What one XRE-family regulator asks of a designed minibinder

Our target is a transcriptional regulator of the XRE family from Parafrankia sp. EUN1f, possibly one domain of it.
Target sequence: MMAVMASTTVRVDGTEIRRRRIWLRYPQREMAAKIGMDQGYLSRLECGRRDRVSVQMLARIEAHLGRLDEPASTPRPSIPVESS
Starting binder sequence: SPEEARRFAEEAERRIASIVEQVGRATDPAEKERLVQAAGRVVDEVARDMAPEHREAFRDRLYQGMDELKPEDQGLFLPVVDRYEDLLRAQEQ

Predicted structure:
Amino acid sequence: MMAVMASTTVRVDGTEIRRRRIWLRYPQREMAAKIGMDQGYLSRLECGRRDRVSVQMLARIEAHLGRLDEPASTPRPSIPVESS
Amino acid sequence: SPEEARRFAEEAERRIASIVEQVGRATDPAEKERLVQAAGRVVDEVARDMAPEHREAFRDRLYQGMDELKPEDQGLFLPVVDRYEDLLRAQEQ
């Protein structure tokens, strides 16, 4: 009997996703396109209406925003300059 | 029985996986629409009939399936995920 491939999703902190994206001056539409995600799905994650993604999708998000299970790596106050 | 509940859950998950694969391969928007509607019917059956201990795994299958699709198809499938979440919420009251 072939084992059914297990589905694994992870919860994500959508508030942190939004904070980091805005800090980087990364338009939501452009980030969604780069990570291969529907913009409406990303919007739902950021506002907390949805909070789950696959492991592969999390890896794509983290490639652009850094590891979400760690504090944003900034030694200065959290307000980013316009240069991203 | 536990065995029957497990078989029902496994079949429902296989149906979702098959539908997602077909959505990804289809080029006809009307075919994608029919497939999304079929996924909605699976969700309705699952929300009605699936044993509580299997509901989380089915949720994971829906998100995994959606994330496997290209972005425009994710948008088509997102209402299926929303439907399941809403149905489970209504039953938990």
């Amino acid at each position: 009997m072939m084992a059914v491939m297990a589905s694994t999703t992870v919860r994500v902190d959508g508030t942190e996703i939004r904070r980091r994206r805005i800090w980087l001056r990364y338009p939501q539409r452009e980030m969604a396109a780069k990570i291969g995600m529907d913009q409406g799905y990303l919007s739902r994650l950021e506002c907390g209406r949805r909070d789950r993604v696959s492991v592969q999708m999390l890896a794509r998000i983290e490639a652009h925003l850094g590891r979400l299970d760690e504090p944003a790596s900034t030694p200065r106050p959290s307000i980013p300059v316009e240069s991203s | 029985s536990p065995e029957e509940a497990r078989r029902f859950a496994e079949e429902a998950e296989r149906r979702i996986a098959s539908i997602v694969e077909q959505v990804g391969r289809a080029t006809d928007p009307a075919e994608k629409e029919r497939l999304v509607q079929a996924a909605g019917r699976v969700v309705d059956e699952v929300a009605r009939d699936m044993a509580p201990e299997h509901r989380e795994a089915f949720r994971d299958r829906l998100y995994q399936g959606m994330d496997e699709l290209k972005p425009e198809d994710q948008g088509l499938f997102l209402p299926v995920v929303d439907r399941y979440e809403d149905l489970l919420r209504a039953q938990e009251q």
Every structure and every outcome I describe is computed by a model; none of it has been measured at the bench.

The first mutant carries two mutations, Val23 to Ile in helix 1 and Gln64 to Val in helix 3. Versus the template, which here is the starting design, it is predicted to be the stronger binder. Residue 23 has no steady target contact before or after. Gln64 only grazes a group of target residues around Ser7 and Thr9, whereas Val64 settles against the target's Ser7. A compact nonpolar side chain may suit that spot better, but the two mutations are never separated. This mutant becomes the template.

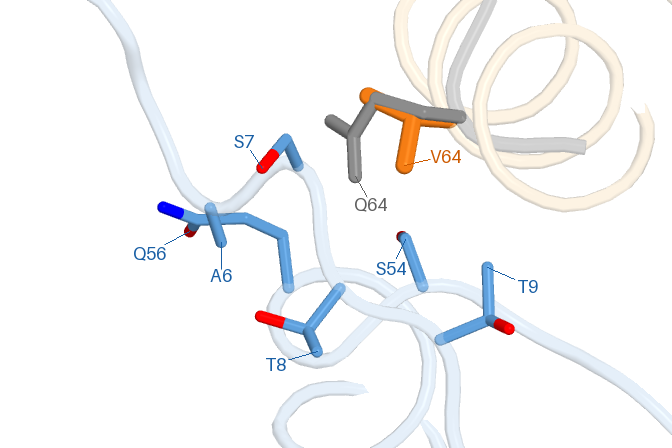
Gln64 to Val in close-up, with the old side chain in gray, the new one in orange, and target residues including Ser7, Thr8 and Thr9 in blue. Each close-up shows one of several predicted models, with close polar atoms joined by dashes; only those that persist from model to model count as bonds in the text.

Next, Met66 to Tyr in helix 3 comes together with Gly75 to Trp in helix 4. Relative to the template, this pair makes the predicted interaction with the target much weaker. In the template, Met66 rests against the target's Tyr41, and Gly75 has only a marginal contact with Asp38. The model finds no binding pose it trusts for the mutant, so there are no new contacts to read. Both replacements are large, and crowding is a reasonable guess, but we can't say which one matters. The template stays.

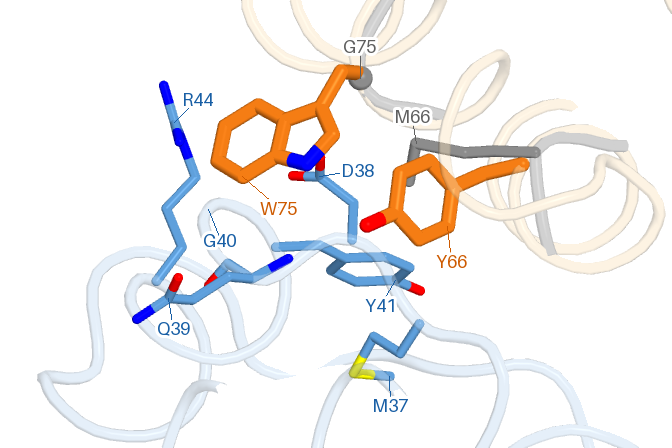
Met66 to Tyr and Gly75 to Trp, laid onto the earlier design's pose, near target residues Met37, Asp38 and Tyr41.

Now a single mutation in helix 4, Gln91 to Leu. For this mutant, the interface is predicted to bind no differently. Neither side chain has a steady contact with the target, so a polar-to-nonpolar swap here probably has little to act on. We keep the template as it is.

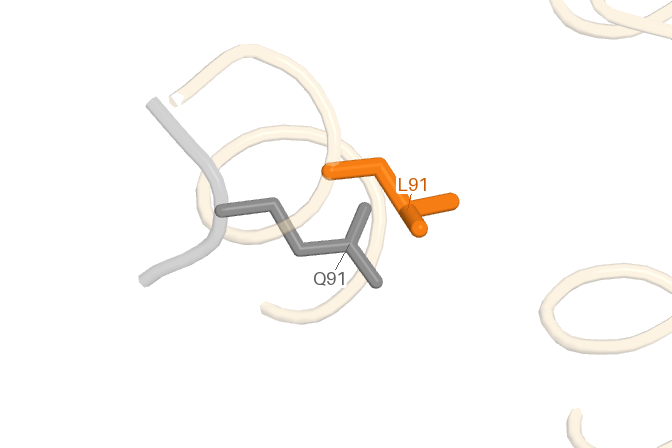
Gln91 to Leu in close-up, with no target residue close enough to be drawn.

The next mutant changes Gln74, in helix 4, to Asp. The predicted consequence is greatly weakened binding. In the template, the Gln74 side chain hydrogen-bonds to the target's backbone at Gly36 and Asp38 and lies against Met37. With Asp, the model commits to no pose. Asp is shorter and negatively charged, so it may fail to replace those contacts, particularly with the target's own Asp38 nearby. The mutation is dropped.

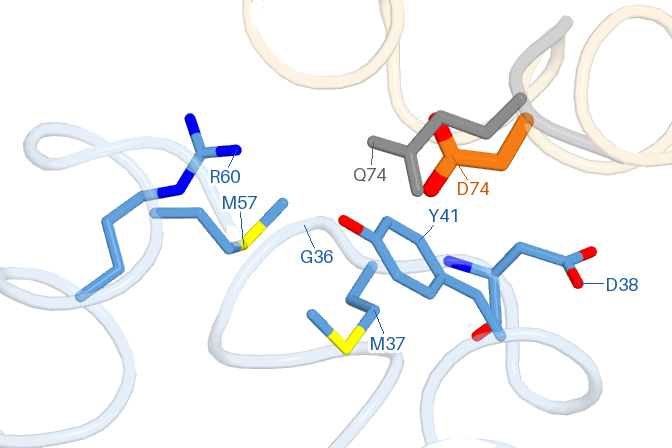
Gln74 to Asp, laid onto the earlier design's pose, near target residues Gly36, Met37 and Asp38.

In helix 3, Asp67 is changed to Trp. This mutant is expected to show far weaker predicted binding than the template. Asp67 hydrogen-bonds to the target's Tyr41 and Ser54, including the backbone of Ser54, and its own backbone hydrogen-bonds to Arg60. Trp67 still packs against Tyr41, Ser54 and Met57, and adds Val53, but all those hydrogen bonds are gone. Pro71 also loses its packing on Met37. The inference is that extra aromatic surface doesn't make up for the lost polar contacts. The template is unchanged.

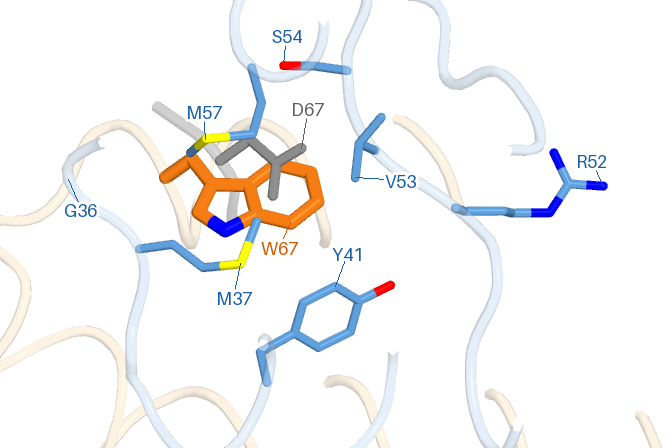
Asp67 to Trp in close-up, near target residues Tyr41, Val53, Ser54 and Met57.

We return to Gln74, this time changed to Pro. Versus the template, the mutant is predicted to be a much weaker binder. Pro74 barely reaches Gly36 and Asp38, and the hydrogen bonds to their backbone disappear. The effect spreads: Asp67 loses its hydrogen bond to Tyr41 and its packing there, and Pro71 comes away from Met37. Proline has no polar side-chain group to replace the amide, and it can also disturb a helix, which may explain the wider losses. It isn't carried forward.

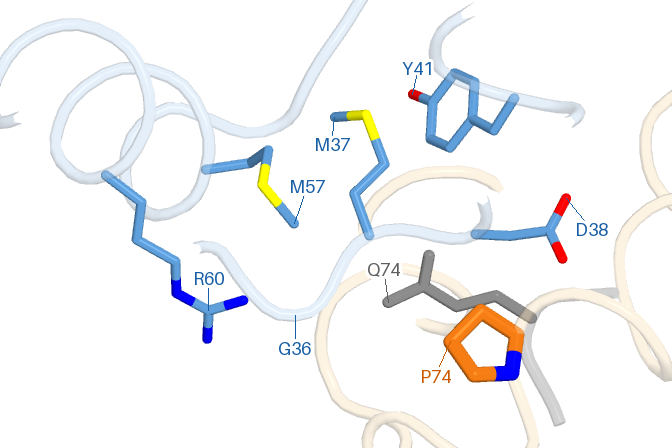
Gln74 to Pro in close-up, near target residues Gly36, Met37 and Asp38.

Another pair follows: Glu21 to Arg in helix 1 and Asp60 to Glu in helix 3. Relative to the template, it makes the predicted interaction neither stronger nor weaker. Residue 21 has no steady target contact in either form. Asp60 hydrogen-bonds to the target's Thr9 and packs on it; Glu60 keeps the packing but hydrogen-bonds to Ser7 and Thr8 instead. Val64 gives up its contact with Ser7. The longer acid probably just finds other polar partners close by. The template stands.

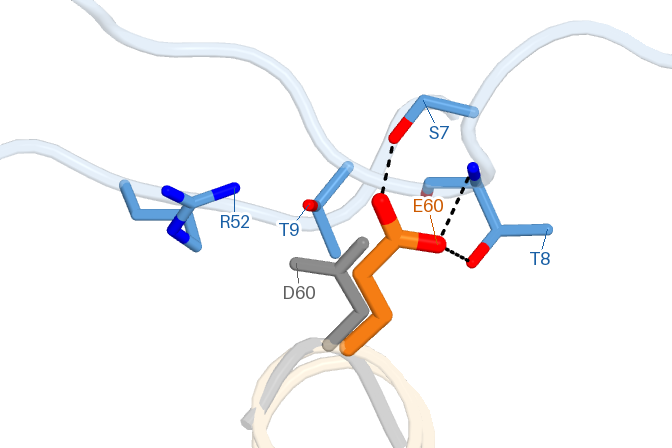
Asp60 to Glu in close-up, near target residues Ser7, Thr8, Thr9 and Arg52.

Arg59, in helix 3, is changed to Gly. For this mutant, the interface is predicted to bind worse. Arg59 packs on the target's Arg52, although the two carry like charges. Gly59 makes no steady contact, while Val81 elsewhere gains packing on Arg50. Removing the like charge might have helped, but losing the side chain's packing seems to cost more. The template remains in place.

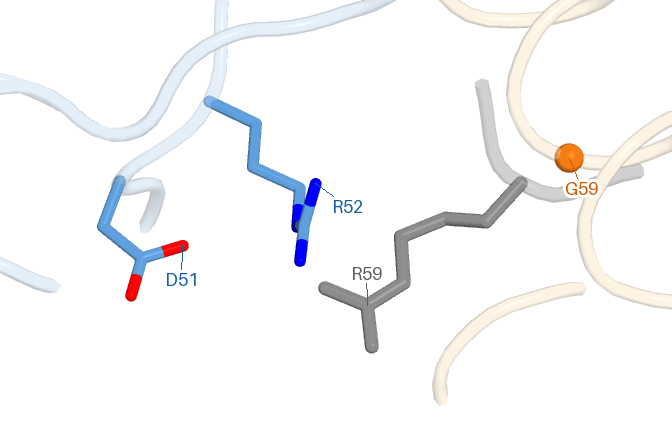
Arg59 to Gly in close-up, near target residues Asp51 and Arg52.

Gln74 comes up again, now changed to Lys. The predicted consequence is greatly weakened binding. The hydrogen bonds to the backbone of Gly36 and Asp38 and the packing on Met37 have no dependable replacement, because the model again settles on no pose. Lys is long and positively charged, yet having Asp38 nearby doesn't rescue it. What Asp, Pro and Lys all lack is the neutral amide of Gln, and that may be the key feature. We go on with the same template.

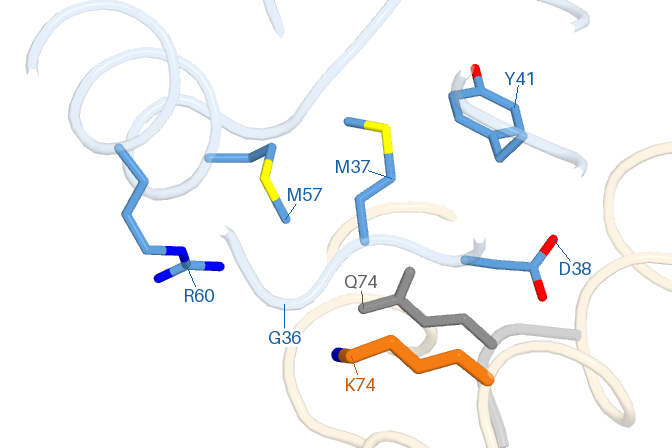
Gln74 to Lys in close-up, near target residues Gly36, Met37 and Asp38.

The next mutant combines Asp67 to Phe in helix 3 with Leu78 to Arg in helix 4. It is expected to show far weaker predicted binding than the template. Asp67 has its hydrogen bonds to Tyr41 and Ser54, and Leu78 packs on Tyr41 and Arg44. No trustworthy pose emerges for the pair. Phe can't make the side-chain hydrogen bonds of Asp, and Arg78 would bring positive charge towards Arg44. Either could be at fault, and the pair can't tell us which. Neither mutation is kept.

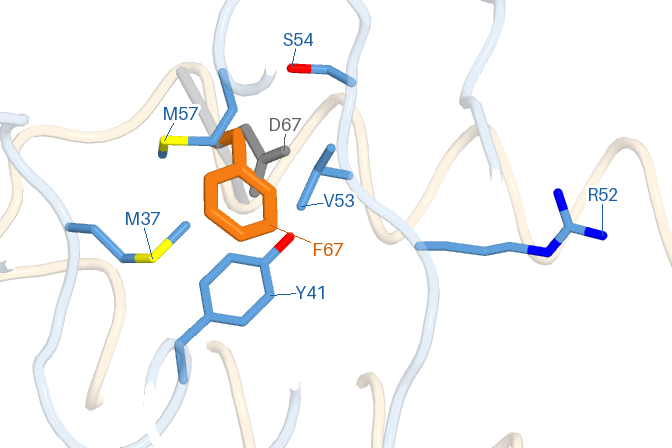
Asp67 to Phe, laid onto the earlier design's pose, near target residues Tyr41, Ser54 and Met57.

Farther along helix 4, Glu85 is changed to Tyr. Versus the template, the mutant is predicted to be an equally good binder. Glu85 packs on the target's Arg50, and so does Tyr85. Elsewhere, Glu56 loses its salt bridge with Arg52 and Gln74 loses its packing on Met37. An aromatic ring can lie against an arginine, so Tyr may fill the acid's role well enough. With no predicted gain, the template stays.

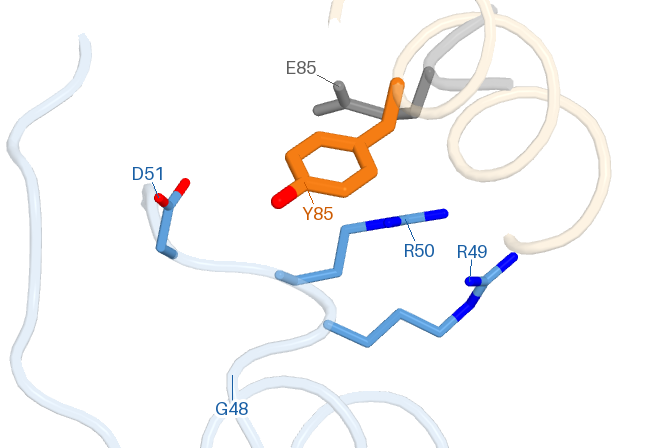
Glu85 to Tyr in close-up, near target residues Arg49, Arg50 and Asp51.

Here Met66 to Ile, in helix 3, is paired with Glu85 to Arg in helix 4. Relative to the template, the pair makes the predicted interaction much weaker. Met66 had packed on Tyr41 and Glu85 on Arg50, but the mutant has no pose the model trusts. Arg85 would put like charge beside Arg50, which is a plausible problem, though the change at Met66 may share the blame. The template doesn't move.

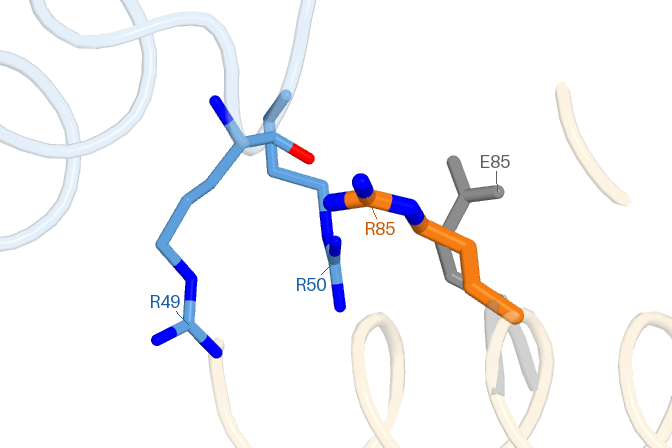
Glu85 to Arg, laid onto the earlier design's pose, near target residues Arg49 and Arg50.

Asp82, also in helix 4, is changed to Gln. For this mutant, the interface is predicted to bind much worse. Asp82 forms salt bridges with the target's Arg44 and Arg50. Gln82 has no steady contact, the whole pose shifts, and Glu56 loses its salt bridge with Arg52. Gln is polar but uncharged, so the likely reason is the loss of a negative charge that pairs with two arginines. Asp82 stays in the template.

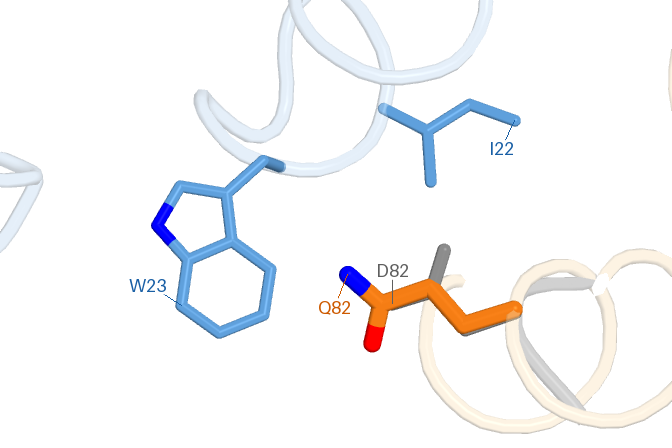
Asp82 to Gln, with the old binder laid onto the new pose, near target residues Ile22 and Trp23.

Back at Arg59, the mutation is now to Tyr. The predicted consequence is greatly weakened binding. Tyr59 only brushes Arg52, where Arg59 packed on it, while Tyr63 gains packing on Arg50. As with Gly, the packing on Arg52 is lost, and that may be part of the reason. The contacts don't explain why Tyr fares worse than Gly did. Arg59 is retained.

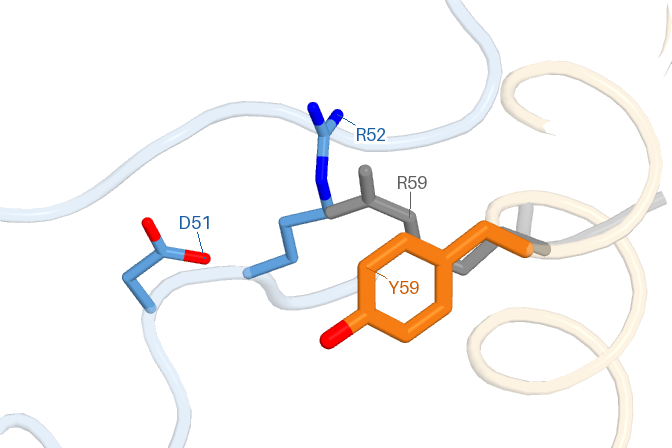
Arg59 to Tyr in close-up, near target residues Asp51 and Arg52.

Asp60 to Glu now appears by itself. The mutant is expected to show predicted binding on par with the template. Glu60 hydrogen-bonds to Thr8, side chain and backbone, and still packs on Thr9, while Val64 again loses Ser7. The exchange looks even: the acid is kept, and its extra length apparently shifts the hydrogen bonding from Thr9 to Thr8. The template keeps Asp60.

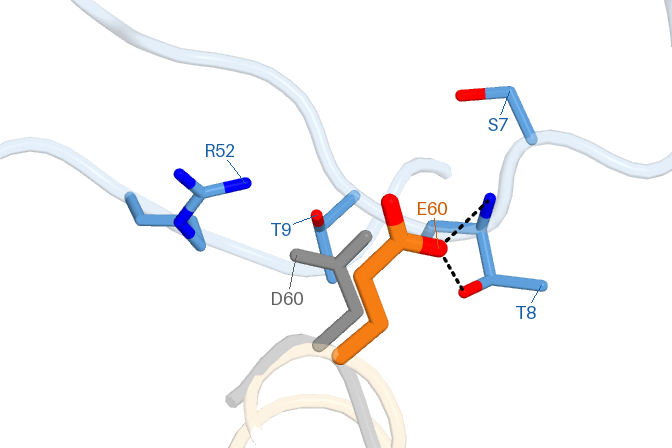
Asp60 to Glu in close-up, near target residues Ser7, Thr8, Thr9 and Arg52.

The next pair is Glu56 to Arg in helix 3 and Gln74 to Lys in helix 4. Versus the template, this mutant is predicted to be a much weaker binder. Glu56 has a salt bridge with the target's Arg52, which Arg56 would replace with like charge. But the model reaches no firm pose, and Lys74 alone already brought a large predicted loss, so the pair says little about residue 56. Both mutations are set aside.

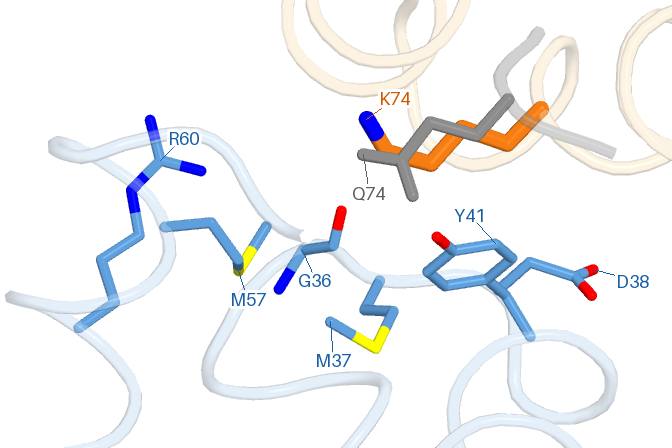
Gln74 to Lys in close-up, near target residues Gly36, Met37 and Asp38.

Leu78, in helix 4, is changed to Ser. Relative to the template, this makes the predicted interaction with the target stronger. Leu78 packs on Tyr41 and Arg44. Ser78 gives that up, but hydrogen-bonds to Arg50 through both its side chain and its backbone. Tyr63 and Met66 also gain packing on Arg50, while Glu56 loses its salt bridge with Arg52. A small polar residue probably suits this arginine-rich patch better than a greasy one. Ser78 enters the template.

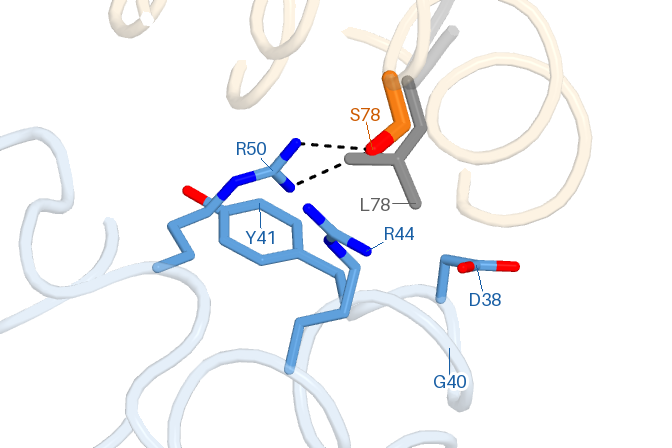
Leu78 to Ser in close-up, near target residues Tyr41, Arg44 and Arg50.

On this new template, Met66 to Ser is combined with Ser78 to Ala. For this mutant, the interface is predicted to bind much worse. Met66 now packs on both Tyr41 and Arg50, and Ser66 hardly meets either. Ala78 has no steady contact, so both hydrogen bonds to Arg50 go. Arg59, Gln74 and Asp82 lose contacts too. Both new side chains are small, and one lacks any polar group, but their shares of the damage can't be separated. The template holds.

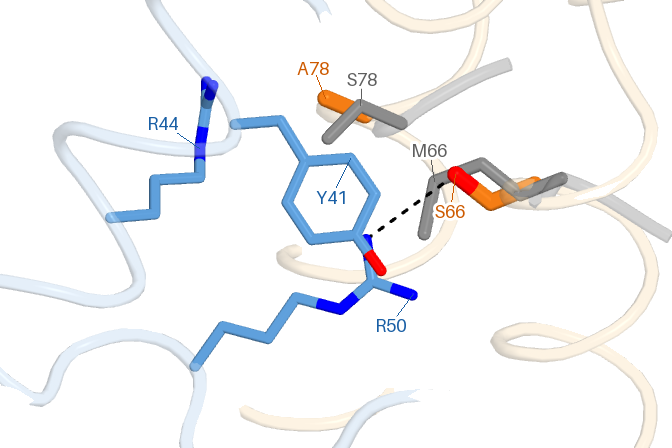
Met66 to Ser and Ser78 to Ala in close-up, near target residues Tyr41, Arg44 and Arg50.

Next, Gly75 in helix 4 is changed to Asn. The predicted consequence is preserved binding. Asn75 has the same marginal contact with Asp38 that Gly75 had. Pro71 gains packing on Asp38, while Ser78 loses its backbone hydrogen bond to Arg50. These small changes may simply offset each other. Gly75 stays.

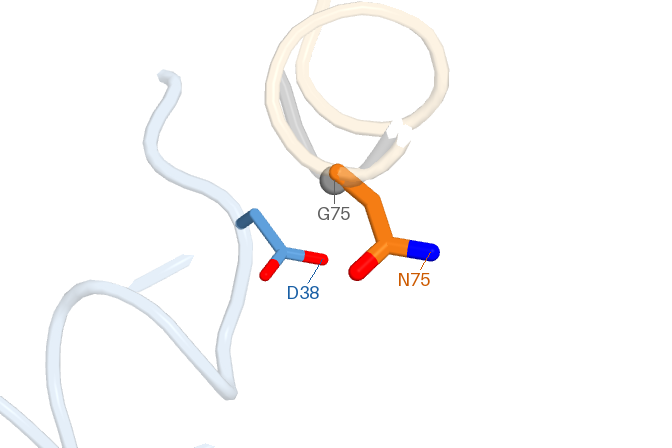
Gly75 to Asn in close-up, near target residue Asp38.

The best design overall is therefore the starting binder with Val23 to Ile, Gln64 to Val and Leu78 to Ser, and it is predicted to bind far more strongly than the start.
Final binder sequence: SPEEARRFAEEAERRIASIVEQIGRATDPAEKERLVQAAGRVVDEVARDMAPEHREAFRDRLYVGMDELKPEDQGLFSPVVDRYEDLLRAQEQ

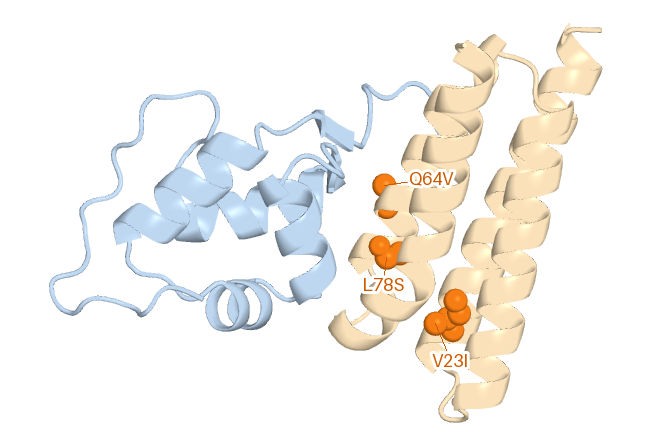
The whole final complex, with the target in pale blue, the binder in pale orange, and the side chains that differ from the start as orange spheres.

So what does this target want from a binder? The predictions favor polar precision at two places. Position 74 should stay Gln, reaching the backbone of Gly36 and Asp38; Asp, Pro and Lys each look far worse. Position 67 should stay Asp, bonded to Tyr41 and Ser54; Trp alone looks far worse, and Phe failed only in company. Around the target's Arg44 and Arg50, position 82 wants a negative charge, since even neutral Gln is predicted to cost a lot. Position 78 favors Ser over Leu, while Arg and Ala there were tested only in pairs. Position 59 favors Arg, despite its like charge beside Arg52, over Gly or Tyr. Position 60 accepts either acid. Met66 is worth keeping for its packing on Tyr41 and Arg50, though every change to it came with a partner. Position 85 tolerates Glu or Tyr, and Arg is a doubtful choice there. The salt bridge from Glu56 seems expendable, since it is absent from the final design. Avoid trading hydrogen bonds for bulk, and be wary of adding positive charge near the target's arginines.